Nanobody substitutions against ribosomal protein eL30

The target is large ribosomal subunit protein eL30 from Archaeoglobus fulgidus.

Target sequence: MTEVETIIKTVLKTGGYRLGSKSTLKSLRNGEAKAVIVASNCPEEVLEKIKSYDVKILVYNGTNMELGALCGKPFSVAAMAITEEI

Starting nanobody, numbered sequentially along the chain: QVQLVESGGGLVQAGGSLRLSCAASGSNTSDLNFGWYRQAPGKQRELVAAIEVSGSTHYGDFVKGRFTISRGNAKNTVYLQMNSLSVEDTAVYYCAAVYDYYSPNPEFYWGQGTQVTVSS

Predicted structure:
């Protein structure tokens, strides 16, 4: 299990996350996000917006569909915010 | 293992309605989150609707209130009510499922697909 997967497993239990590109960007604007995880195929437009914030960015080694499934969602997740300290 | 079987597809005139069904069998089917996807020739598969164990629903932007996803009382059956159909809705419709929890080897389960053809 990678460091990124360990973080995801942990925050899914604690509730310290927000899923999706829009929720992630909102979390960054509000100062909630401590880190962001992006799928390997996260769209460049979304990634560039995330990069405009001073935040740690981690890459999940899988597609947005795989990240969604890892989080138990029947839809793709290109980015997710981590809202607790890691 | 989870198996998904779609039904209810067919030929319908524009403006008409169809109801798609998806039956899940296998382990812990009550713990599944479901989605309906569609794929037209030459296009990428796209999300139509999703329903979670909690009852939360999600729809693709193109749906615009015309389709409704619902879950049967037994929780192992999912429906897609499709109203006000247009030619642009012609596609193969796929049922998909994932478990509503973390899995170290996550997998989308997919049905075989059911053809929906809307004639003008």
């Amino acid at each position: 299990m990678t460091e990124v997967e360990t973080i995801i497993k942990t925050v899914l239990k604690t509730g310290g996350y927000r899923l999706g590109s829009k929720s992630t960007l909102k979390s960054l604007r509000n100062g909630e996000a401590k880190a962001v995880i992006v799928a390997s195929n996260c769209p460049e437009e979304v990634l560039e917006k995330i990069k405009s914030y001073d935040v740690k960015i981690l890459v999940y080694n899988g597609t947005n569909m795989e990240l969604g499934a890892l989080c138990g969602k029947p839809f793709s997740v290109a980015a997710m915010a981590i809202t607790e300290e890691i | 293992q989870v198996q998904l079987v779609e039904s209810g597809g067919g030929l319908v005139q524009a403006g008409g309605s169809l109801r798609l069904s998806c039956a899940a069998s296998g382990s812990n089917t009550s713990d599944l989150n479901f989605g309906w996807y569609r794929q037209a020739p030459g296009k990428q598969r796209e999300l139509v609707a999703a329903i979670e164990v909690s009852g939360s629903t999600h729809y693709g932007d193109f749906v615009k209130g015309r389709f409704t996803i619902s879950r049967g009382n037994a929780k192992n059956t999912v429906y897609l009510q499709m109203n006000s159909l247009s030619v642009e809705d012609t596609a193969v419709y796929y049922c998909a499922a994932v478990y509503d929890y973390y899995s170290p080897n996550p997998e989308f389960y997919w049905g075989q697909g059911t053809q929906v053809t809307v004639s003008s």

All structures here are computed, and the binding effects estimated from them have not been tested experimentally.

1. With D100S in CDR3, predicted binding is better than that of the starting design, our first reference. Both Asp100 and Ser100 only graze the target's Gly72, so the contacts don't explain the gain. Shedding a charge that has no partner at the interface may help. This mutant becomes the reference.

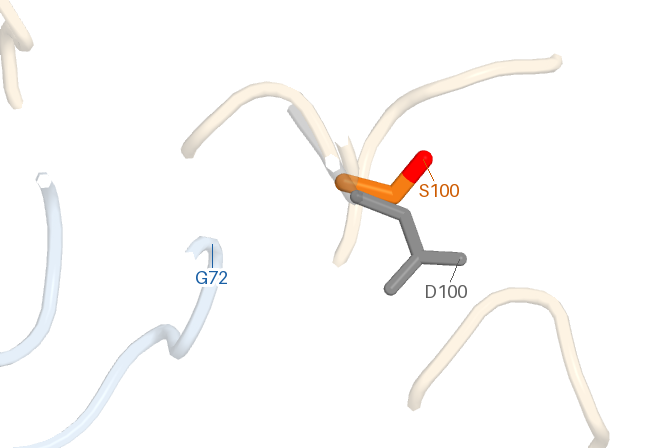
D100S near target Gly72, with the old side chain in gray, the new one in orange and the target in blue. Only one of the repeated predictions is pictured each time, with dashes for its possible hydrogen bonds; the description keeps to bonds found in a majority of the models.

2. The modeled affinity of the P106A mutant comes out ahead of the reference. Proline and alanine at this CDR3 position both rest against Ala69 and Leu70 on a target helix. With the partners unchanged, the benefit may come from a smaller side chain or a less constrained backbone. Ala106 is carried forward.

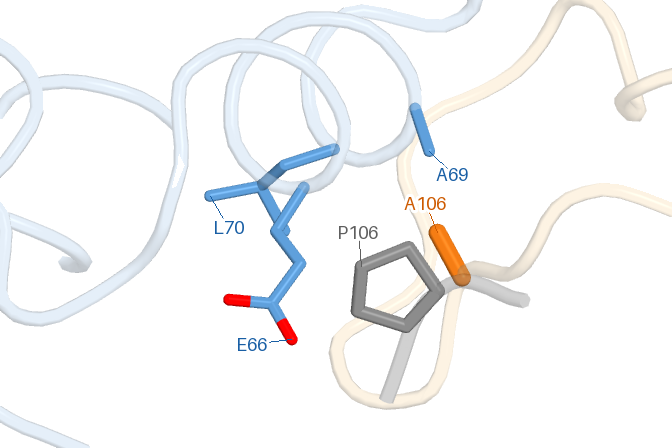
P106A beside target Glu66, Ala69 and Leu70.

3. The V98R substitution in CDR3 is predicted to compromise affinity severely. Val98 nestles against the target's Ala69, Gly72, Lys73 and Pro74, whereas the arginine mutant cannot be placed reliably on the target. A long, positive side chain probably fits poorly in a snug spot next to a lysine. Val98 stays.

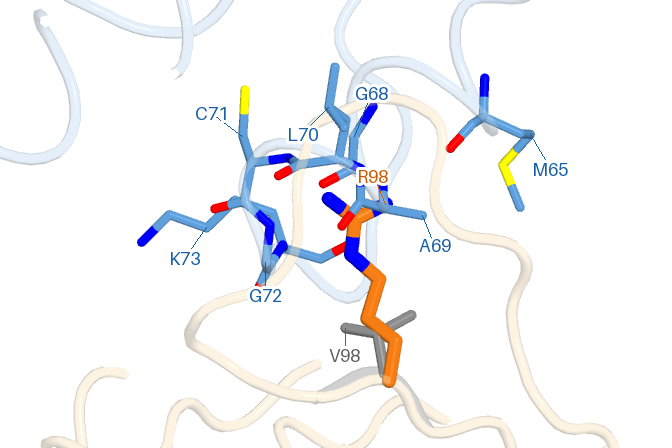
V98R laid onto the reference pose, with target Met65 and Gly68 through Lys73.

4. Binding after A106V is expected to be worse than that of the reference. Valine keeps the contact with target Leu70 but trades Ala69 for Glu66, while the binder's framework Leu47 picks up target Phe75. The branched side chain may be too bulky to sit as alanine does against the helix, and Ala106 is retained.

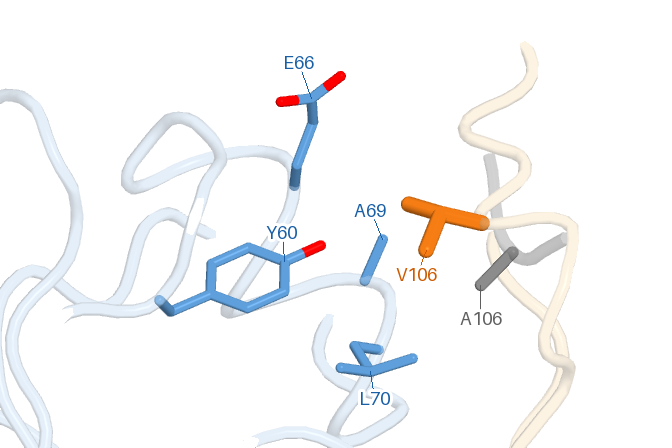
A106V with target Tyr60, Glu66, Ala69 and Leu70.

5. Set against the reference, the E52D mutant falls behind in computed affinity. Glu52 in CDR2 lies against the target's Lys73 and forms a salt bridge with it. Aspartate has the same charge but is one methylene shorter, and it holds no stable target contact, which suggests that reach matters. The binder's Tyr37 and His58 also lose their packing with target Met65 and Phe75, respectively. Glu52 stays.

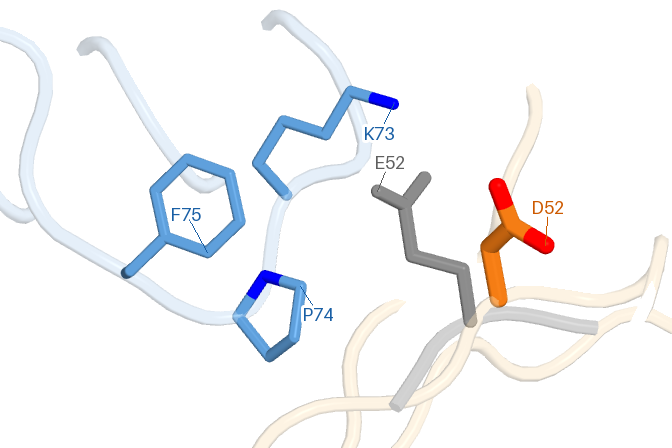
E52D beside target Lys73, Pro74 and Phe75.

6. Y102Q in CDR3 sharply reduces predicted affinity. Tyr102 spans the target's helical residues Lys9, Leu12 and Leu70, but glutamine keeps only Leu12. Packing is also lost between binder Glu52 and target Lys73, and between binder Val98 and target Gly72. A broad ring likely covers the leucines and the lysine's hydrocarbon stem better than a flexible amide can. Tyr102 is kept.

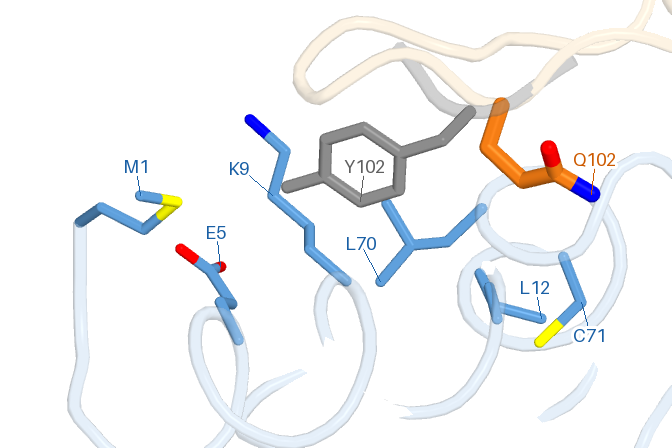
Y102Q among target residues including Lys9, Leu12 and Leu70.

7. Modeled binding after P104Y is far worse than that of the reference. Either residue at this CDR3 position merely brushes target Leu70, so direct contacts don't account for the drop. Proline restricts the backbone and may hold the loop in a useful shape. The reference keeps Pro104.

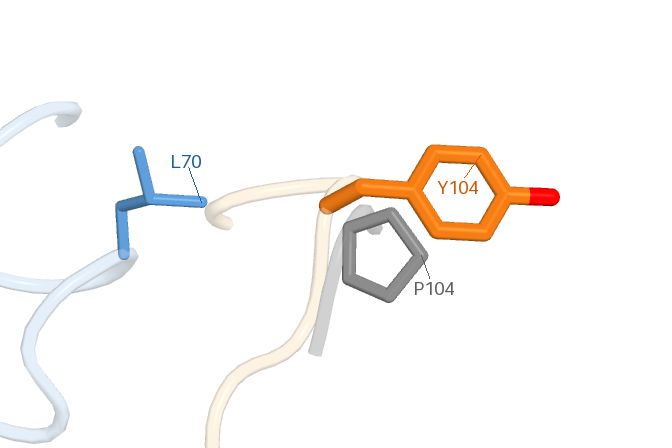
P104Y next to target Leu70.

8. The E107F mutant comes out about even with the reference in predicted affinity. This CDR3 residue makes only glancing contact with target Ala69, whether it is acidic or aromatic, so its side chain probably contributes little to the interface. The substitution is not adopted.

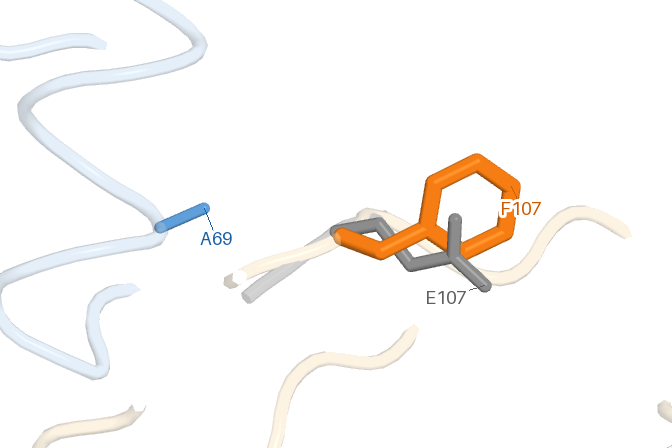
E107F next to target Ala69.

9. F108W in CDR3 boosts computed affinity for the target. Tryptophan keeps phenylalanine's contacts with target Met65, Ala69, Pro74 and Phe75 and adds a hydrogen bond to the Met65 backbone. Nearby, the binder's Ala106 shifts from target Ala69 to Glu66. The indole plausibly suits this site because it covers the hydrophobic patch while offering an NH donor that phenylalanine lacks. This mutant is the new reference.

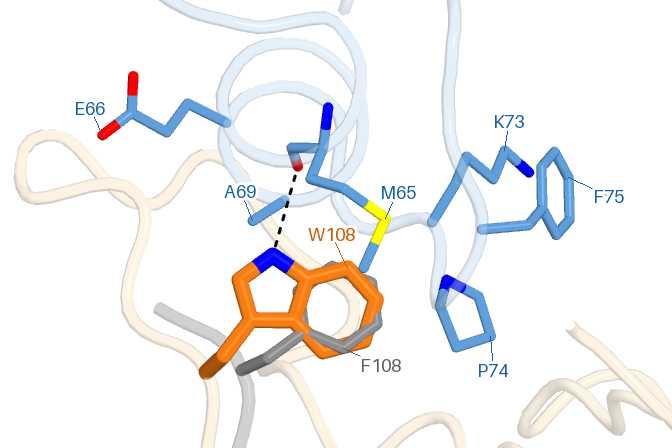
F108W with target residues including Met65, Ala69, Pro74 and Phe75.

10. With E52Y, binding is predicted to be much weaker than that of the reference. Tyrosine leans on target Pro74 and Phe75, giving up the packing and salt bridge with Lys73. The binder's Tyr37 also loses target Met65, and Ala106 moves back from target Glu66 to Ala69. The new aromatic contacts apparently cannot replace the charge pair, and Glu52 remains.

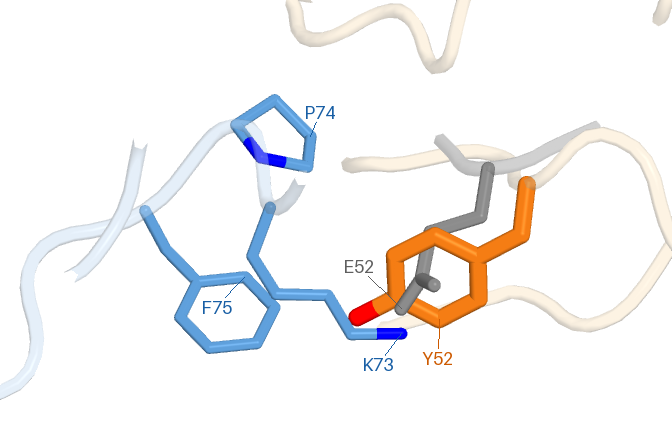
E52Y beside target Lys73, Pro74 and Phe75.

11. The expected affinity of the W108V mutant lands far behind the reference. Valine still touches target Met65, but the backbone hydrogen bond is gone, as are the contacts with Ala69, Pro74 and Phe75. Being hydrophobic seems insufficient when the side chain is too short to bridge the target's helix and loop. Trp108 stays.

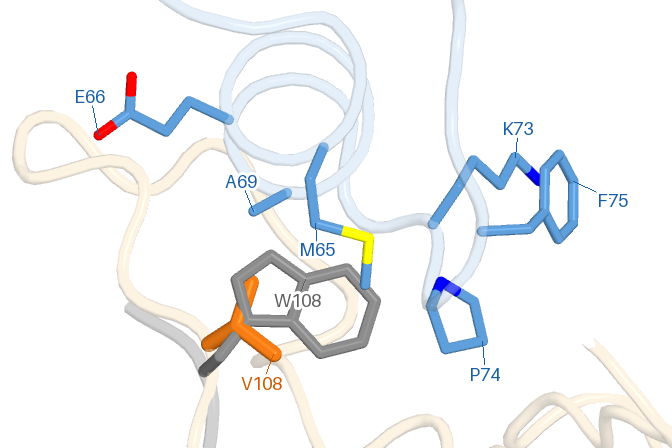
W108V with target residues including Met65, Ala69, Pro74 and Phe75.

12. Y99H in CDR3 leaves modeled affinity essentially intact. Tyr99 skims target Gly72, and histidine skims both Gly72 and Ala69. Neither ring engages the target firmly, which is consistent with a neutral exchange. The reference keeps Tyr99.

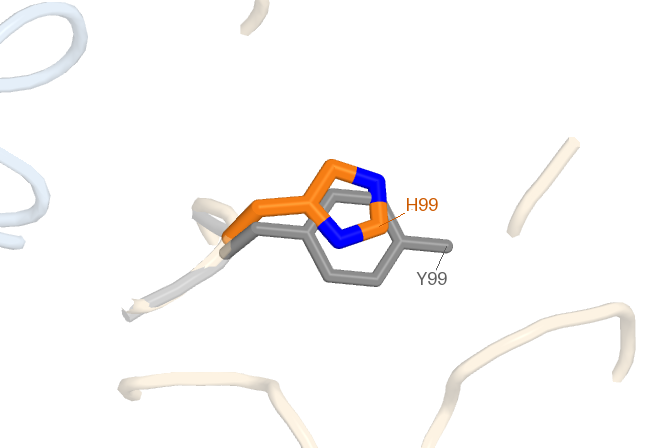
Y99H, with no target residue close enough to be drawn.

13. Predicted binding after Y102W is on par with the reference. Tryptophan preserves the contacts with target Lys9, Leu12 and Leu70 and also reaches Met1, while the binder's Ala106 swaps target Glu66 for Ala69. Taken with the glutamine result, this suggests that an aromatic face matters and that tyrosine's is already large enough. Tyr102 is retained.

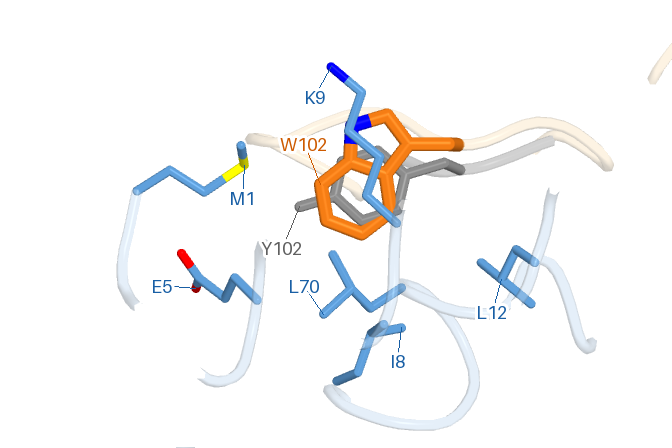
Y102W among target residues including Met1, Lys9, Leu12 and Leu70.

14. In computed affinity, the F34I mutant is roughly level with the reference. Phe34 in CDR1 has only marginal contact with target Pro74, and isoleucine has no persistent contact, so there is probably little to lose. Elsewhere, binder Glu52 gains target Pro74 and binder Val98 loses target Gly72. Phe34 stays.

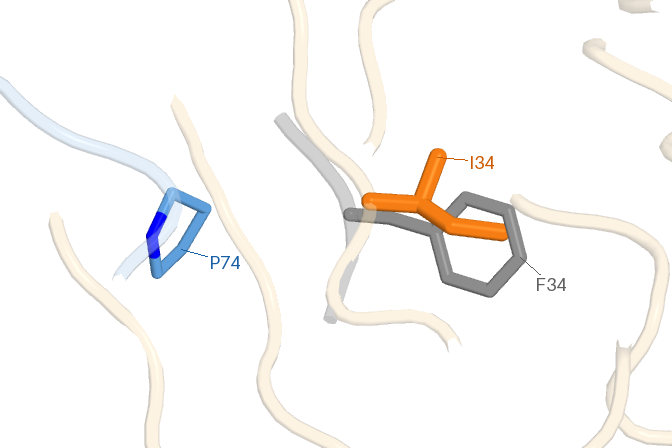
F34I near target Pro74.

15. W108Y is predicted to cost a great deal of affinity. Tyrosine still lies against target Met65, Ala69 and Pro74, but no longer against Phe75, and it hydrogen bonds to the backbone of Lys73 and Phe75 instead of Met65. Its neighbors adjust too: binder Tyr37 loses target Met65, target Pro74 exchanges binder Val98 for Glu52, and binder Ala106 moves from target Glu66 to Ala69. Satisfying the hydroxyl may come at the expense of the surrounding packing. Trp108 is kept.

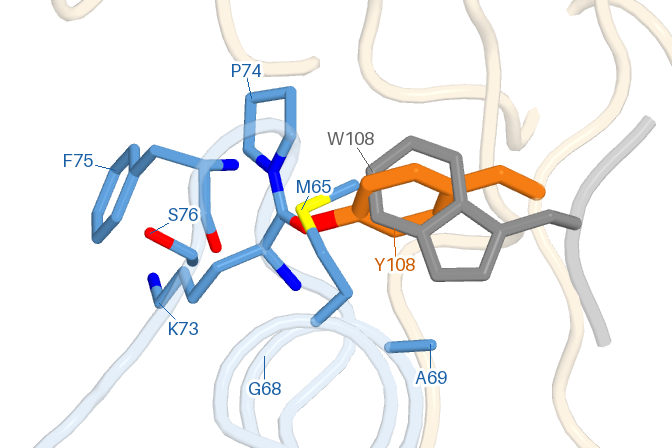
W108Y with target residues including Met65, Ala69, Lys73, Pro74 and Phe75.

16. Binding after A106R is modeled as weaker than that of the reference. Arginine keeps alanine's contact with target Glu66, adds Leu70 and hydrogen bonds to Tyr60 on a target strand, so the contacts alone don't explain the loss. Ordering and partly desolvating a long, charged side chain may cost more than it returns, in line with alanine also outperforming the larger proline and valine. Ala106 stays.

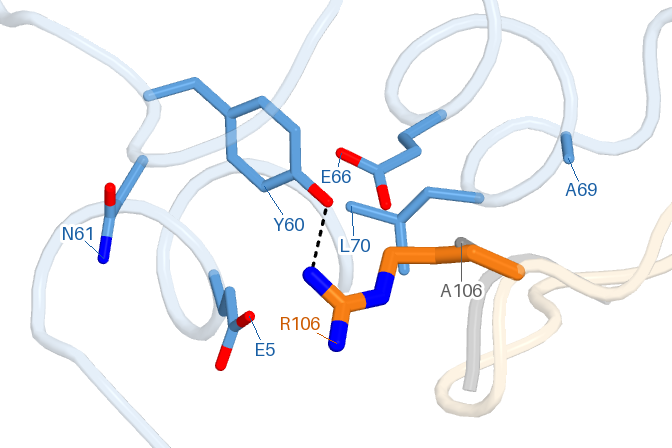
A106R with target residues including Tyr60, Glu66 and Leu70.

The best design overall is mutant 9, which combines D100S, P106A and F108W. Its interface is modeled with confidence, and it is predicted to bind far better than the start.

Final sequence: QVQLVESGGGLVQAGGSLRLSCAASGSNTSDLNFGWYRQAPGKQRELVAAIEVSGSTHYGDFVKGRFTISRGNAKNTVYLQMNSLSVEDTAVYYCAAVYSYYSPNAEWYWGQGTQVTVSS

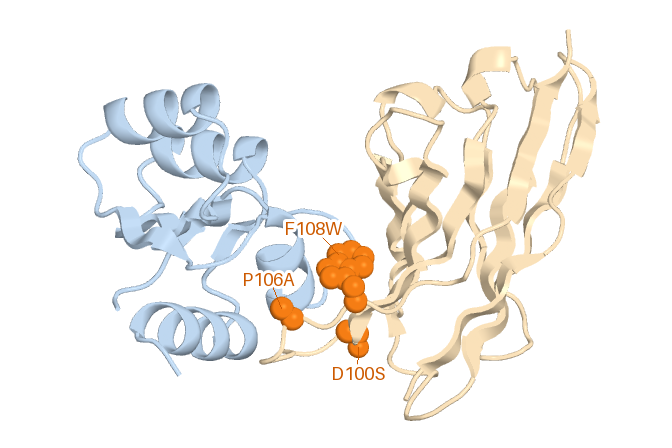
The final complex, with the target in pale blue, the binder in pale orange and the side chains changed by D100S, P106A and F108W as orange spheres.

So what does eL30 want from a binder? The predictions favor close coverage of its helical surface at Met65, Ala69 and Leu70 and of the adjoining loop from Gly72 to Phe75. On the binder, that means tryptophan at 108 to span the patch and hydrogen bond to the Met65 backbone, a compact valine at 98, and glutamate at 52 to reach target Lys73. Position 102 does best with tyrosine or tropyphan-sized aromatic coverage of target Lys9, Leu12 and Leu70. The binder's Asn33, Tyr37 and Ser103 add hydrogen bonds to the target backbone, and Trp110 rests on target Met65, though none of these is varied here.

Around that core, the models prefer a small alanine at binder position 106, proline at 104 and serine over aspartate at 100, while positions 34, 99 and 107 tolerate the substitutions tried. They argue against arginine at 98, extra bulk at 106, a shorter acid or a tyrosine at 52, losing the ring at 102, and valine or tyrosine at 108. Additional contacts alone do not ensure better predicted binding.